A binder for this site on a bacterial ribonuclease HI family protein has to cover mixed chemistry. Leucines on the target's helices lie among charged and amide side chains, with a stretch of strand alongside, so burying the nonpolar surface risks depriving nearby polar groups of water. The binder is a nanobody (VHH), numbered sequentially along its chain rather than by an antibody scheme. All structures and binding effects here are model predictions, not experimental findings.

Target sequence: MVLFCDGASRGNPGPGAYGYVLYHNEEIVFEEGQCLGTVTNNTAEYQGLIKGLASALKHGATAITVKSDSELMVRQLNGIYKVKAPHIQLLFQEAKTLLREFKSIEILHIRREQNKKADALCNQALDKF

Starting nanobody: QVQLVESGGGLVQAGGSLRLSCTASGRTSSRYVMAWFRQAPGKEREFLATVLERSGSPYYMDSVKGRFTISRDKGKNTVYLQMDSLKPEDTAVYYCTALDLGFGNKIYWGQGTQVTVSS

The two are predicted to dock like this:
């Protein structure tokens, strides 16, 4: 399956939300956007990943391609950047544990223009709140 | 609004054991991750161990793996750190944390408990 995930905040920290879209064979299996309260951008990004990975496992995925426009998170997950903030260290470990449940994993950085659906879910959640 | 109270610290000889506990009280969300950190004199705060929210399984940093055991009470309000084969370099203030995975994603810290390991 392919997971597009995103997180947004209006301020850093500020009102935030996560969004994700889960695809199987280019068809949407599930999508979700939800408010997170006052969070940083990085926290929102990790929550989009965590919620999306959990949804993929619930929908029976054994292989996952993750696409995120957060270069920071992608580099942290691929072992290139060190995670220093305590709350991100905990979110990082939750994400890594979910990833280990898949038989095959790929984590890719994409540009914001390629993540419009997940971004729209974040903004829709924030606009309703 | 979440209060964390650590206990069980103290002075112990090298090779000895201590069991730390941490109880969360106050209003919490339905989901949170509890973890242990420590800070030795003159060093940065170090993440040690956590109970992973999704699986309930423990996770350990290499520095303590095999010597420390994290566990959680069935009510999820109390977490324990069993510390065995203690070394002088384990001397530090040990902090309990709770990360609220619900609204706000706030991290809460206890006041810390001193562990001193004598040679």

Each design is made from, and compared with, the best one so far, called the reference. All changes are in the binder, and residues of the ribonuclease are marked as the target's.

The first design changes R to G at position 31 in CDR1, where the arginine has no stable contact with the target. The model suggests that this lowers affinity. No reliable binding arrangement emerges, and lost contacts cannot explain that. Glycine may make the loop too flexible. The starting nanobody remains the reference.

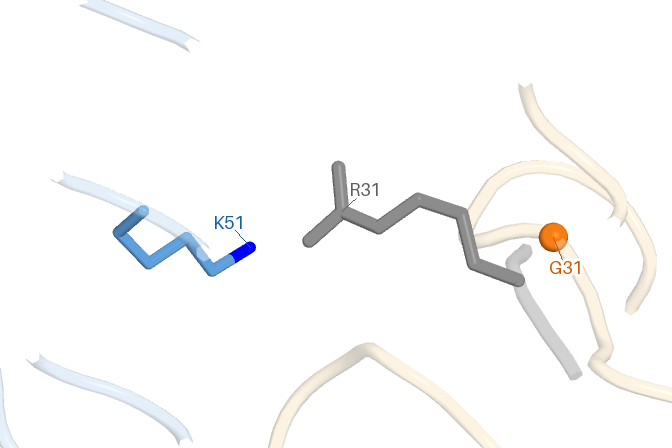
R to G at position 31 near target K51, with the old side chain gray, the new one orange and target residues blue, as in all close-ups. Here and below, any dashes link polar atoms that lie close in one sampled model; the description keeps to bonds found in a majority of the models.

The next change is L to I at position 101 in CDR3, whose backbone hydrogen-bonds to target Q47. Taken on its own, it appears neutral for predicted binding. Isoleucine keeps the bond, as expected of a main-chain interaction that either isomer can offer. The change is not retained.

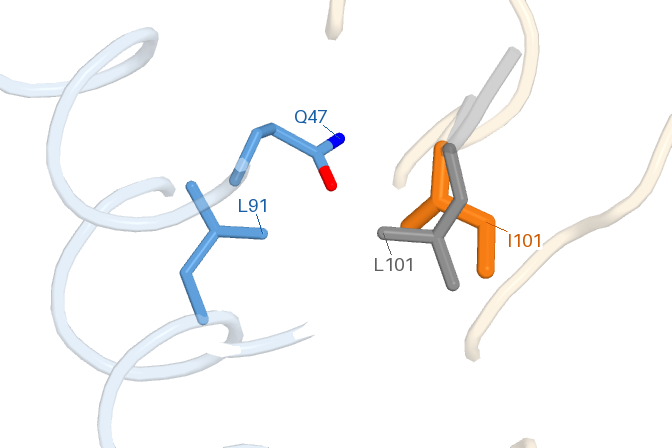
L to I at position 101, with target Q47 and L91.

V to I at position 33 alters a CDR1 residue that rests against target E94. This variant is predicted to bind far better. Isoleucine still meets E94 and also reaches target L90. Its extra carbon probably fills a gap beside that leucine while preserving the branched shape of valine. This design becomes the reference.

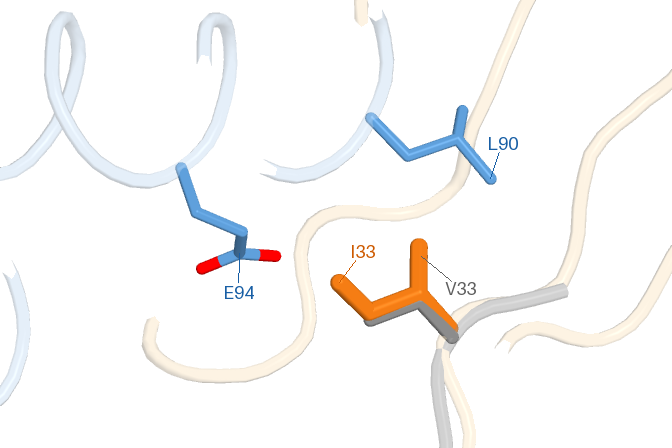
V to I at position 33, with target L90 and E94.

In CDR2, L to N at position 52 replaces a leucine lying across target Q93, E94 and T97. The modelled hold on the target stays about as it was. Asparagine hydrogen-bonds to E94 and still touches T97. Binder R31 gains a salt bridge to E94, while binder E53 loses both its backbone bond to that glutamate and its unfavorable closeness to the like charge. Binder A35 loses contact with target L90. Gains and losses seem to cancel, and the reference stands.

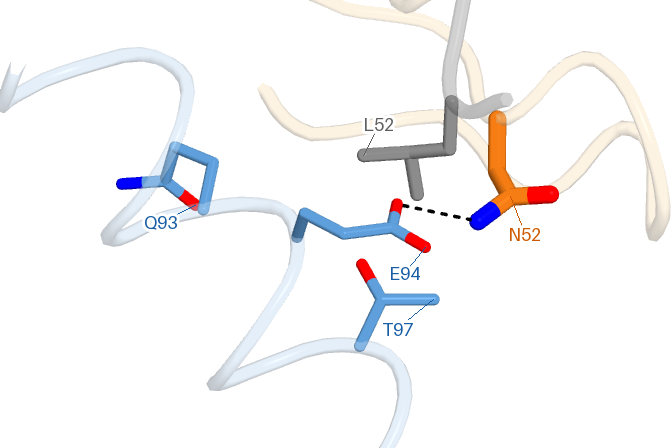
L to N at position 52, with target Q93, E94 and T97.

The next design combines R to D at position 31, L to N at position 52 and P to T at position 58. In the reference, R31 and P58 make no lasting target contact, and L52 covers target Q93, E94 and T97. The model suggests that the combination raises affinity. D31 forms a salt bridge with target K51, N52 hydrogen-bonds to target E94, and T58 grazes target T97 and R100. Binder E53 again gives up its interactions with E94. Pairing an acid with the lysine is a plausible source of the gain, especially as N52 alone is neutral, but neither D31 nor T58 is tested separately. All three changes enter the reference.

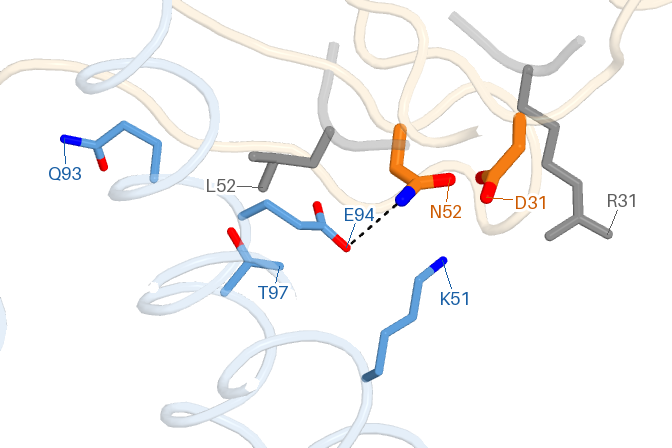
L to N at position 52 and R to D at position 31, with target K51, Q93, E94 and T97.

E to W at position 53 changes a CDR2 residue that now has no persistent target contact. By itself, it appears to make little difference to computed binding. Tryptophan finds no partner either, so its large ring presumably has nothing to bury against. E53 is kept.

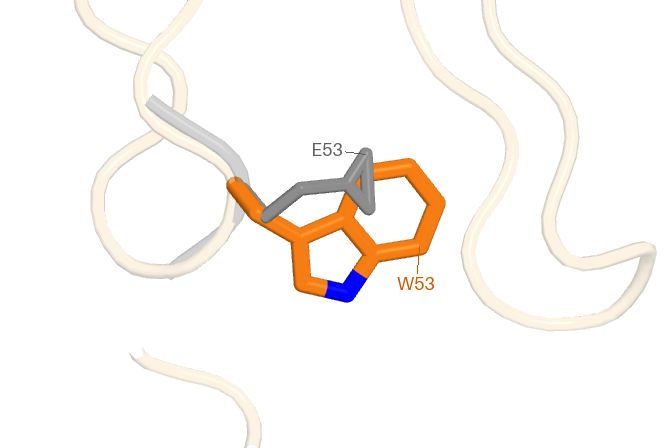
E to W at position 53, with no target residue near enough to draw.

Another design makes the changes I to T at position 33, G to F at position 102 and F to Y at position 103. Beforehand, I33 contacts target E94, G102 brushes target Q47, and F103 lies along target C35, L36 and G37. The variant is expected to bind far worse, and the model cannot place it with confidence. A smaller, more polar residue at 33, crowding at 102 or a buried hydroxyl at 103 could each contribute. None is carried forward.

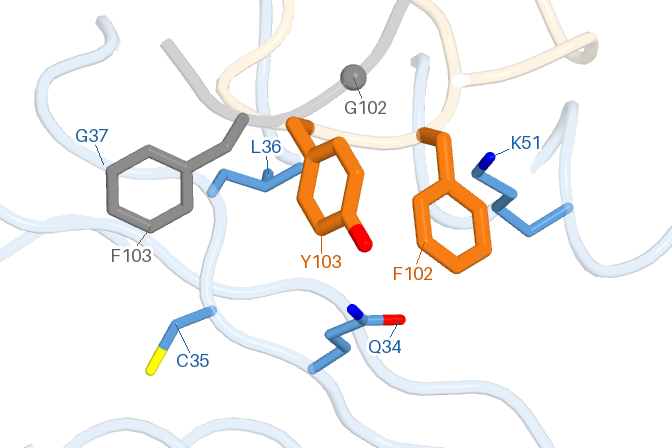
F to Y at position 103 and G to F at position 102, with target Q34, C35, L36, G37 and K51.

F to S at position 103 is then made alone, removing the ring that covers target C35, L36 and G37. The predicted hold is looser than that of the reference. Serine only skims L36, and a hydrogen bond gained between binder N105 and target Q47 does not compensate. The strand seems to need a broad nonpolar cover, which serine cannot give. F103 stays.

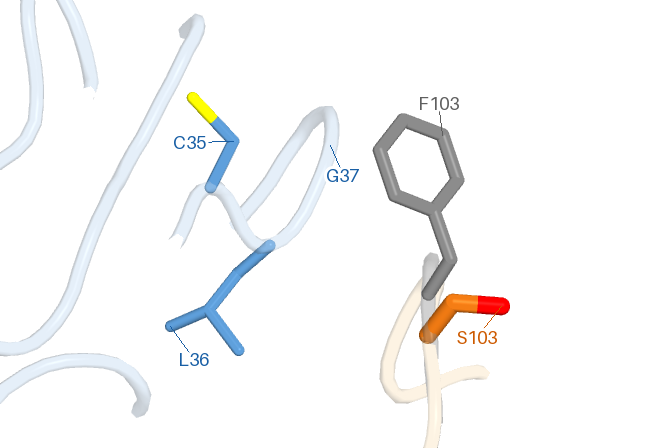
F to S at position 103, with target C35, L36 and G37.

I to F at position 33 replaces the isoleucine beside target E94. The model suggests that affinity falls sharply. Phenylalanine touches target L90 and E94, but binder A35 loses L90 and binder I107 loses target P86, although the binder's L101 backbone gains a bond to target K51. The space apparently fits one carbon more than valine, whereas a rigid ring pushes neighboring contacts apart. I33 is kept.

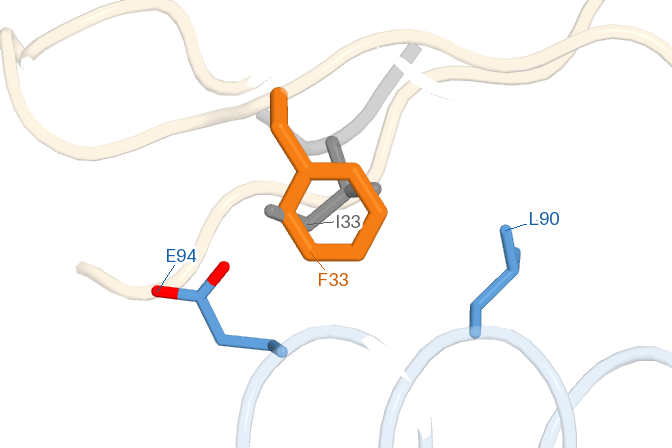
I to F at position 33, with target L90 and E94.

In CDR3, I to M at position 107 alters a residue in contact with target P86 and H87. Taken alone, it appears to favor binding in the model. Methionine keeps both contacts and adds target L90. Its longer, unbranched chain can probably bend toward nonpolar surface that isoleucine cannot reach. This design becomes the reference.

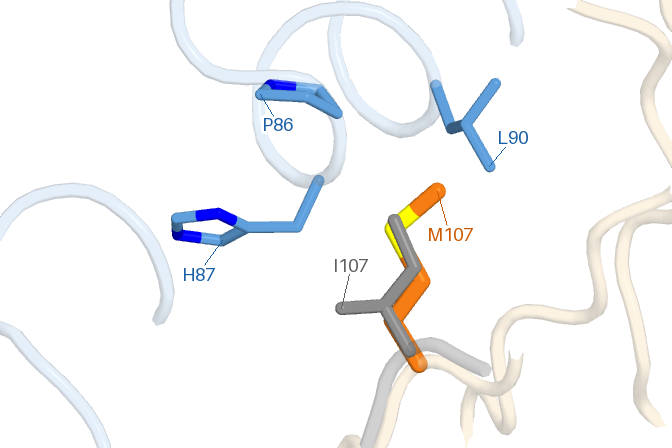
I to M at position 107, with target P86, H87 and L90.

A to F at position 35 replaces a CDR1 methyl group that sits against target L90. The variant is predicted to bind far worse, and no dependable complex is obtained. Alanine already reaches the leucine, so a phenyl ring probably has no room between the two proteins. A35 is retained.

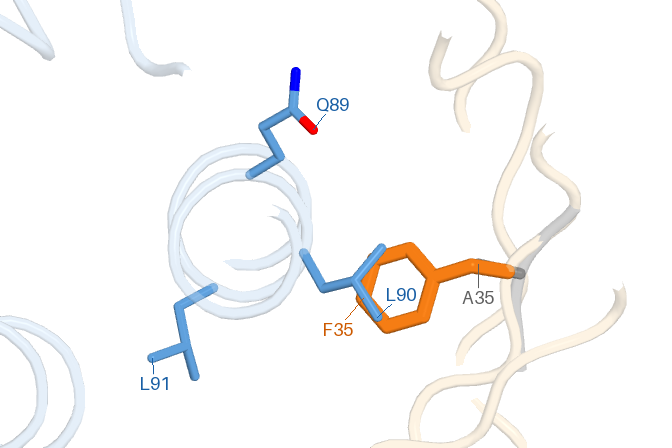
A to F at position 35, with the variant overlaid on the reference pose beside target Q89, L90 and L91.

G to K at position 104 changes the CDR3 residue whose main chain hydrogen-bonds to that of target L36. The computed hold loosens. Lysine barely meets L36 and the bond disappears. Binder F103 also loses target C35 and L36, and binder T58 loses a backbone bond to target R100. Glycine may allow a close approach or a backbone conformation that lysine prevents. The reference is unchanged.

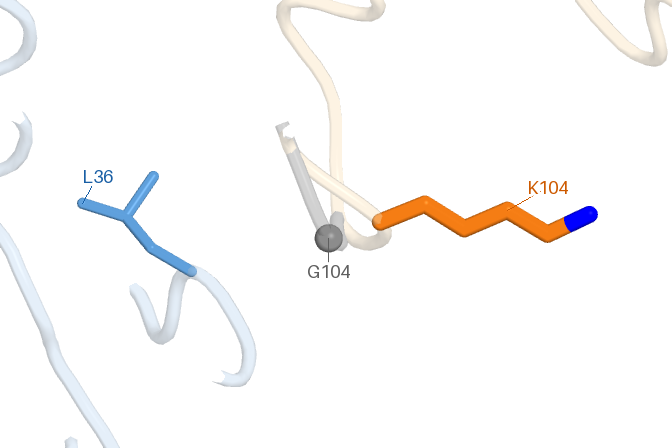
G to K at position 104, with target L36.

The next design combines S to D at position 30, E to W at position 53 and F to P at position 103. Of the old residues, only F103 consistently touches the target, at C35, L36, G37 and F129. The model suggests lower affinity. D30 and W53 stay clear of the target, while proline makes only faint contact with C35 and L36. Losing the phenyl ring is the likeliest cause, in line with the serine result, though this design does not isolate it. The changes are dropped.

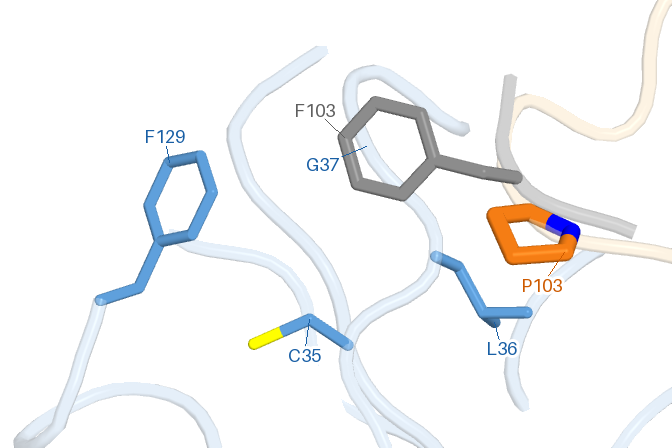
F to P at position 103, with target C35, L36, G37 and F129.

Y to R at position 59, T to D at position 97 and L to G at position 101 come next. In the reference, Y59 rests on target Q93, binder T97 grazes target L90, and the L101 backbone bonds to target Q47. Together, the changes appear to disfavor predicted binding strongly. The nanobody docks differently, with salt bridges from R59 to target E101 and from D97 to target R100, and a backbone bond from G101 to target Q93. These new pairs apparently fail to make up for leaving the original arrangement. No single change can be blamed, and none is kept.

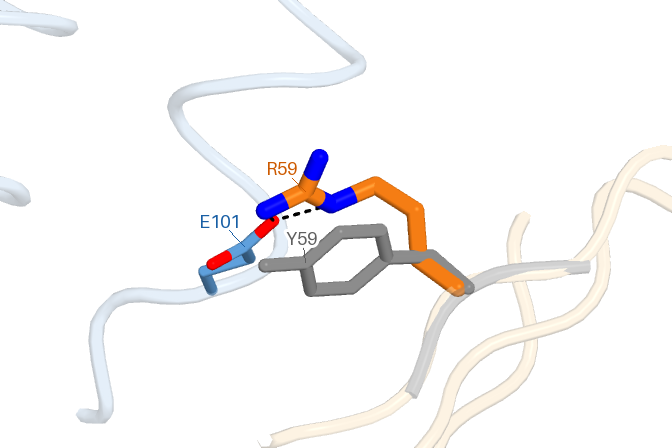
Y to R at position 59 near target E101, with the old binder overlaid on the new pose.

A further design makes the changes Y to F at position 59, L to R at position 99 and G to V at position 102. Y59 contacts target Q93, L99 nestles against target L90 and L91, and G102 lightly touches target L36. The variant is expected to bind far worse, with no trustworthy placement on the target. A charge driven against two leucines is a reasonable suspect, but the lost hydroxyl and the added bulk may also matter. The reference stands.

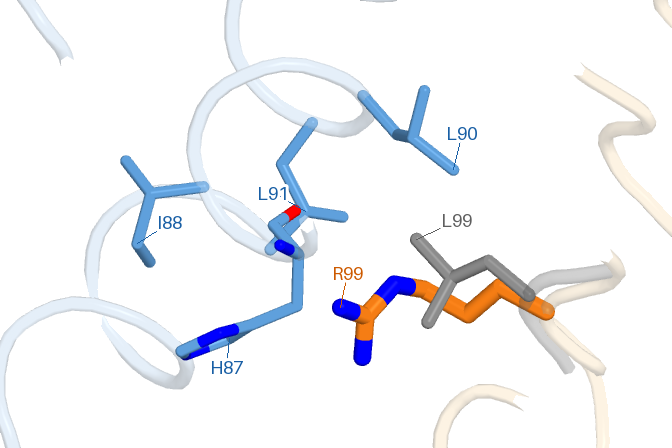
L to R at position 99, with the variant overlaid on the reference pose beside target H87, I88, L90 and L91.

D to I at position 31, A to V at position 35 and F to L at position 103 are then combined. D31 pairs with target K51, A35 touches target L90, and F103 spans target C35, L36, G37 and F129. The modelled hold is far looser, and the position of the binder becomes uncertain. The design removes a charge partner, enlarges a closely fitted residue and gives up an aromatic ring, effects that cannot be separated here. All are discarded.

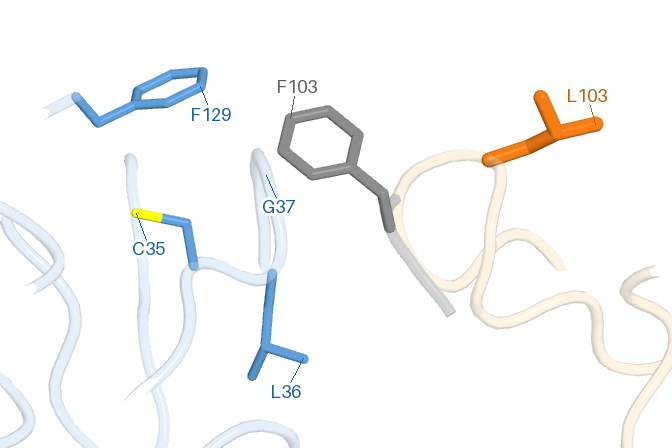
F to L at position 103, with the variant overlaid on the reference pose beside target C35, L36, G37 and F129.

G to F at position 104 again replaces the glycine bonded to the backbone of target L36. The model suggests that affinity drops. Phenylalanine only brushes L36, the bond is lost, and binder N105 leaves target T43. Since a charged chain and an aromatic ring both break this bond, size or backbone geometry probably matters more than polarity. G104 stays.

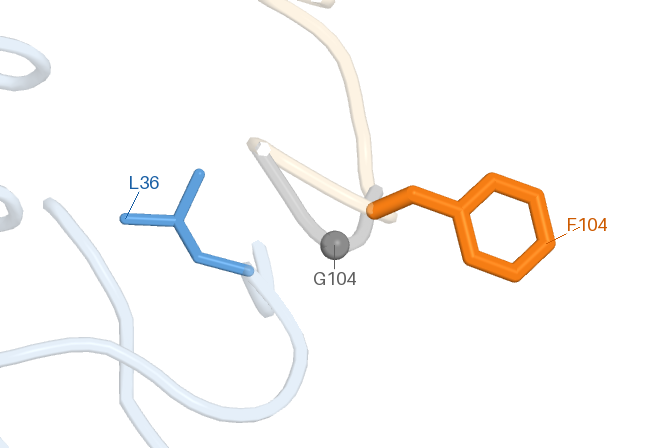
G to F at position 104, with target L36.

The best design overall carries D31, I33, N52, T58 and M107. It is predicted to bind far better than the starting nanobody, with a confidently modelled interface.

Final sequence: QVQLVESGGGLVQAGGSLRLSCTASGRTSSDYIMAWFRQAPGKEREFLATVNERSGSTYYMDSVKGRFTISRDKGKNTVYLQMDSLKPEDTAVYYCTALDLGFGNKMYWGQGTQVTVSS

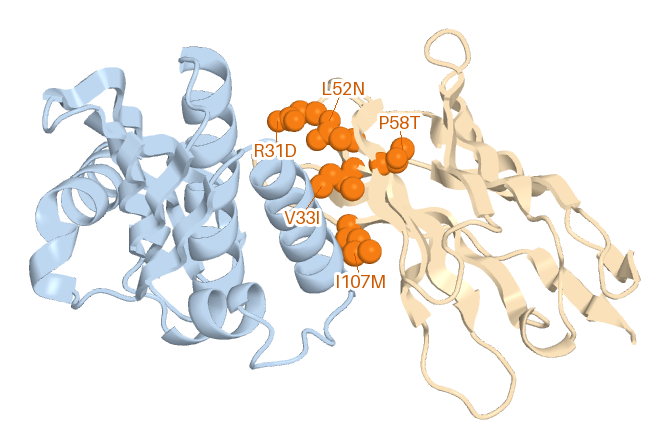
The final complex, with the target pale blue, the binder pale orange and side chains that differ from the start as orange spheres.

The predictions favor a closely fitted nonpolar surface around target L90, supplied by binder I33, A35, F37, F47, L99 and M107, with F37, M107 and W109 also covering target P86. Isoleucine suits position 33, flexible methionine suits 107, and small alanine suits 35. Along the target strand, they favor phenylalanine at 103 and glycine at 104, which preserves the backbone bond to target L36.

Around this core, the favored design pairs binder D31 with target K51 and rests binder Y59 on target Q93. It hydrogen-bonds binder N52 to target E94, the binder T58 backbone to target R100, and binder N105 and the L101 backbone to target Q47, though most of these interactions are not tested individually. The predictions argue against phenyl rings at 33 or 35, small residues at 103, bulky side chains at 104 and glycine at 31, and they show no benefit from added bulk at 53.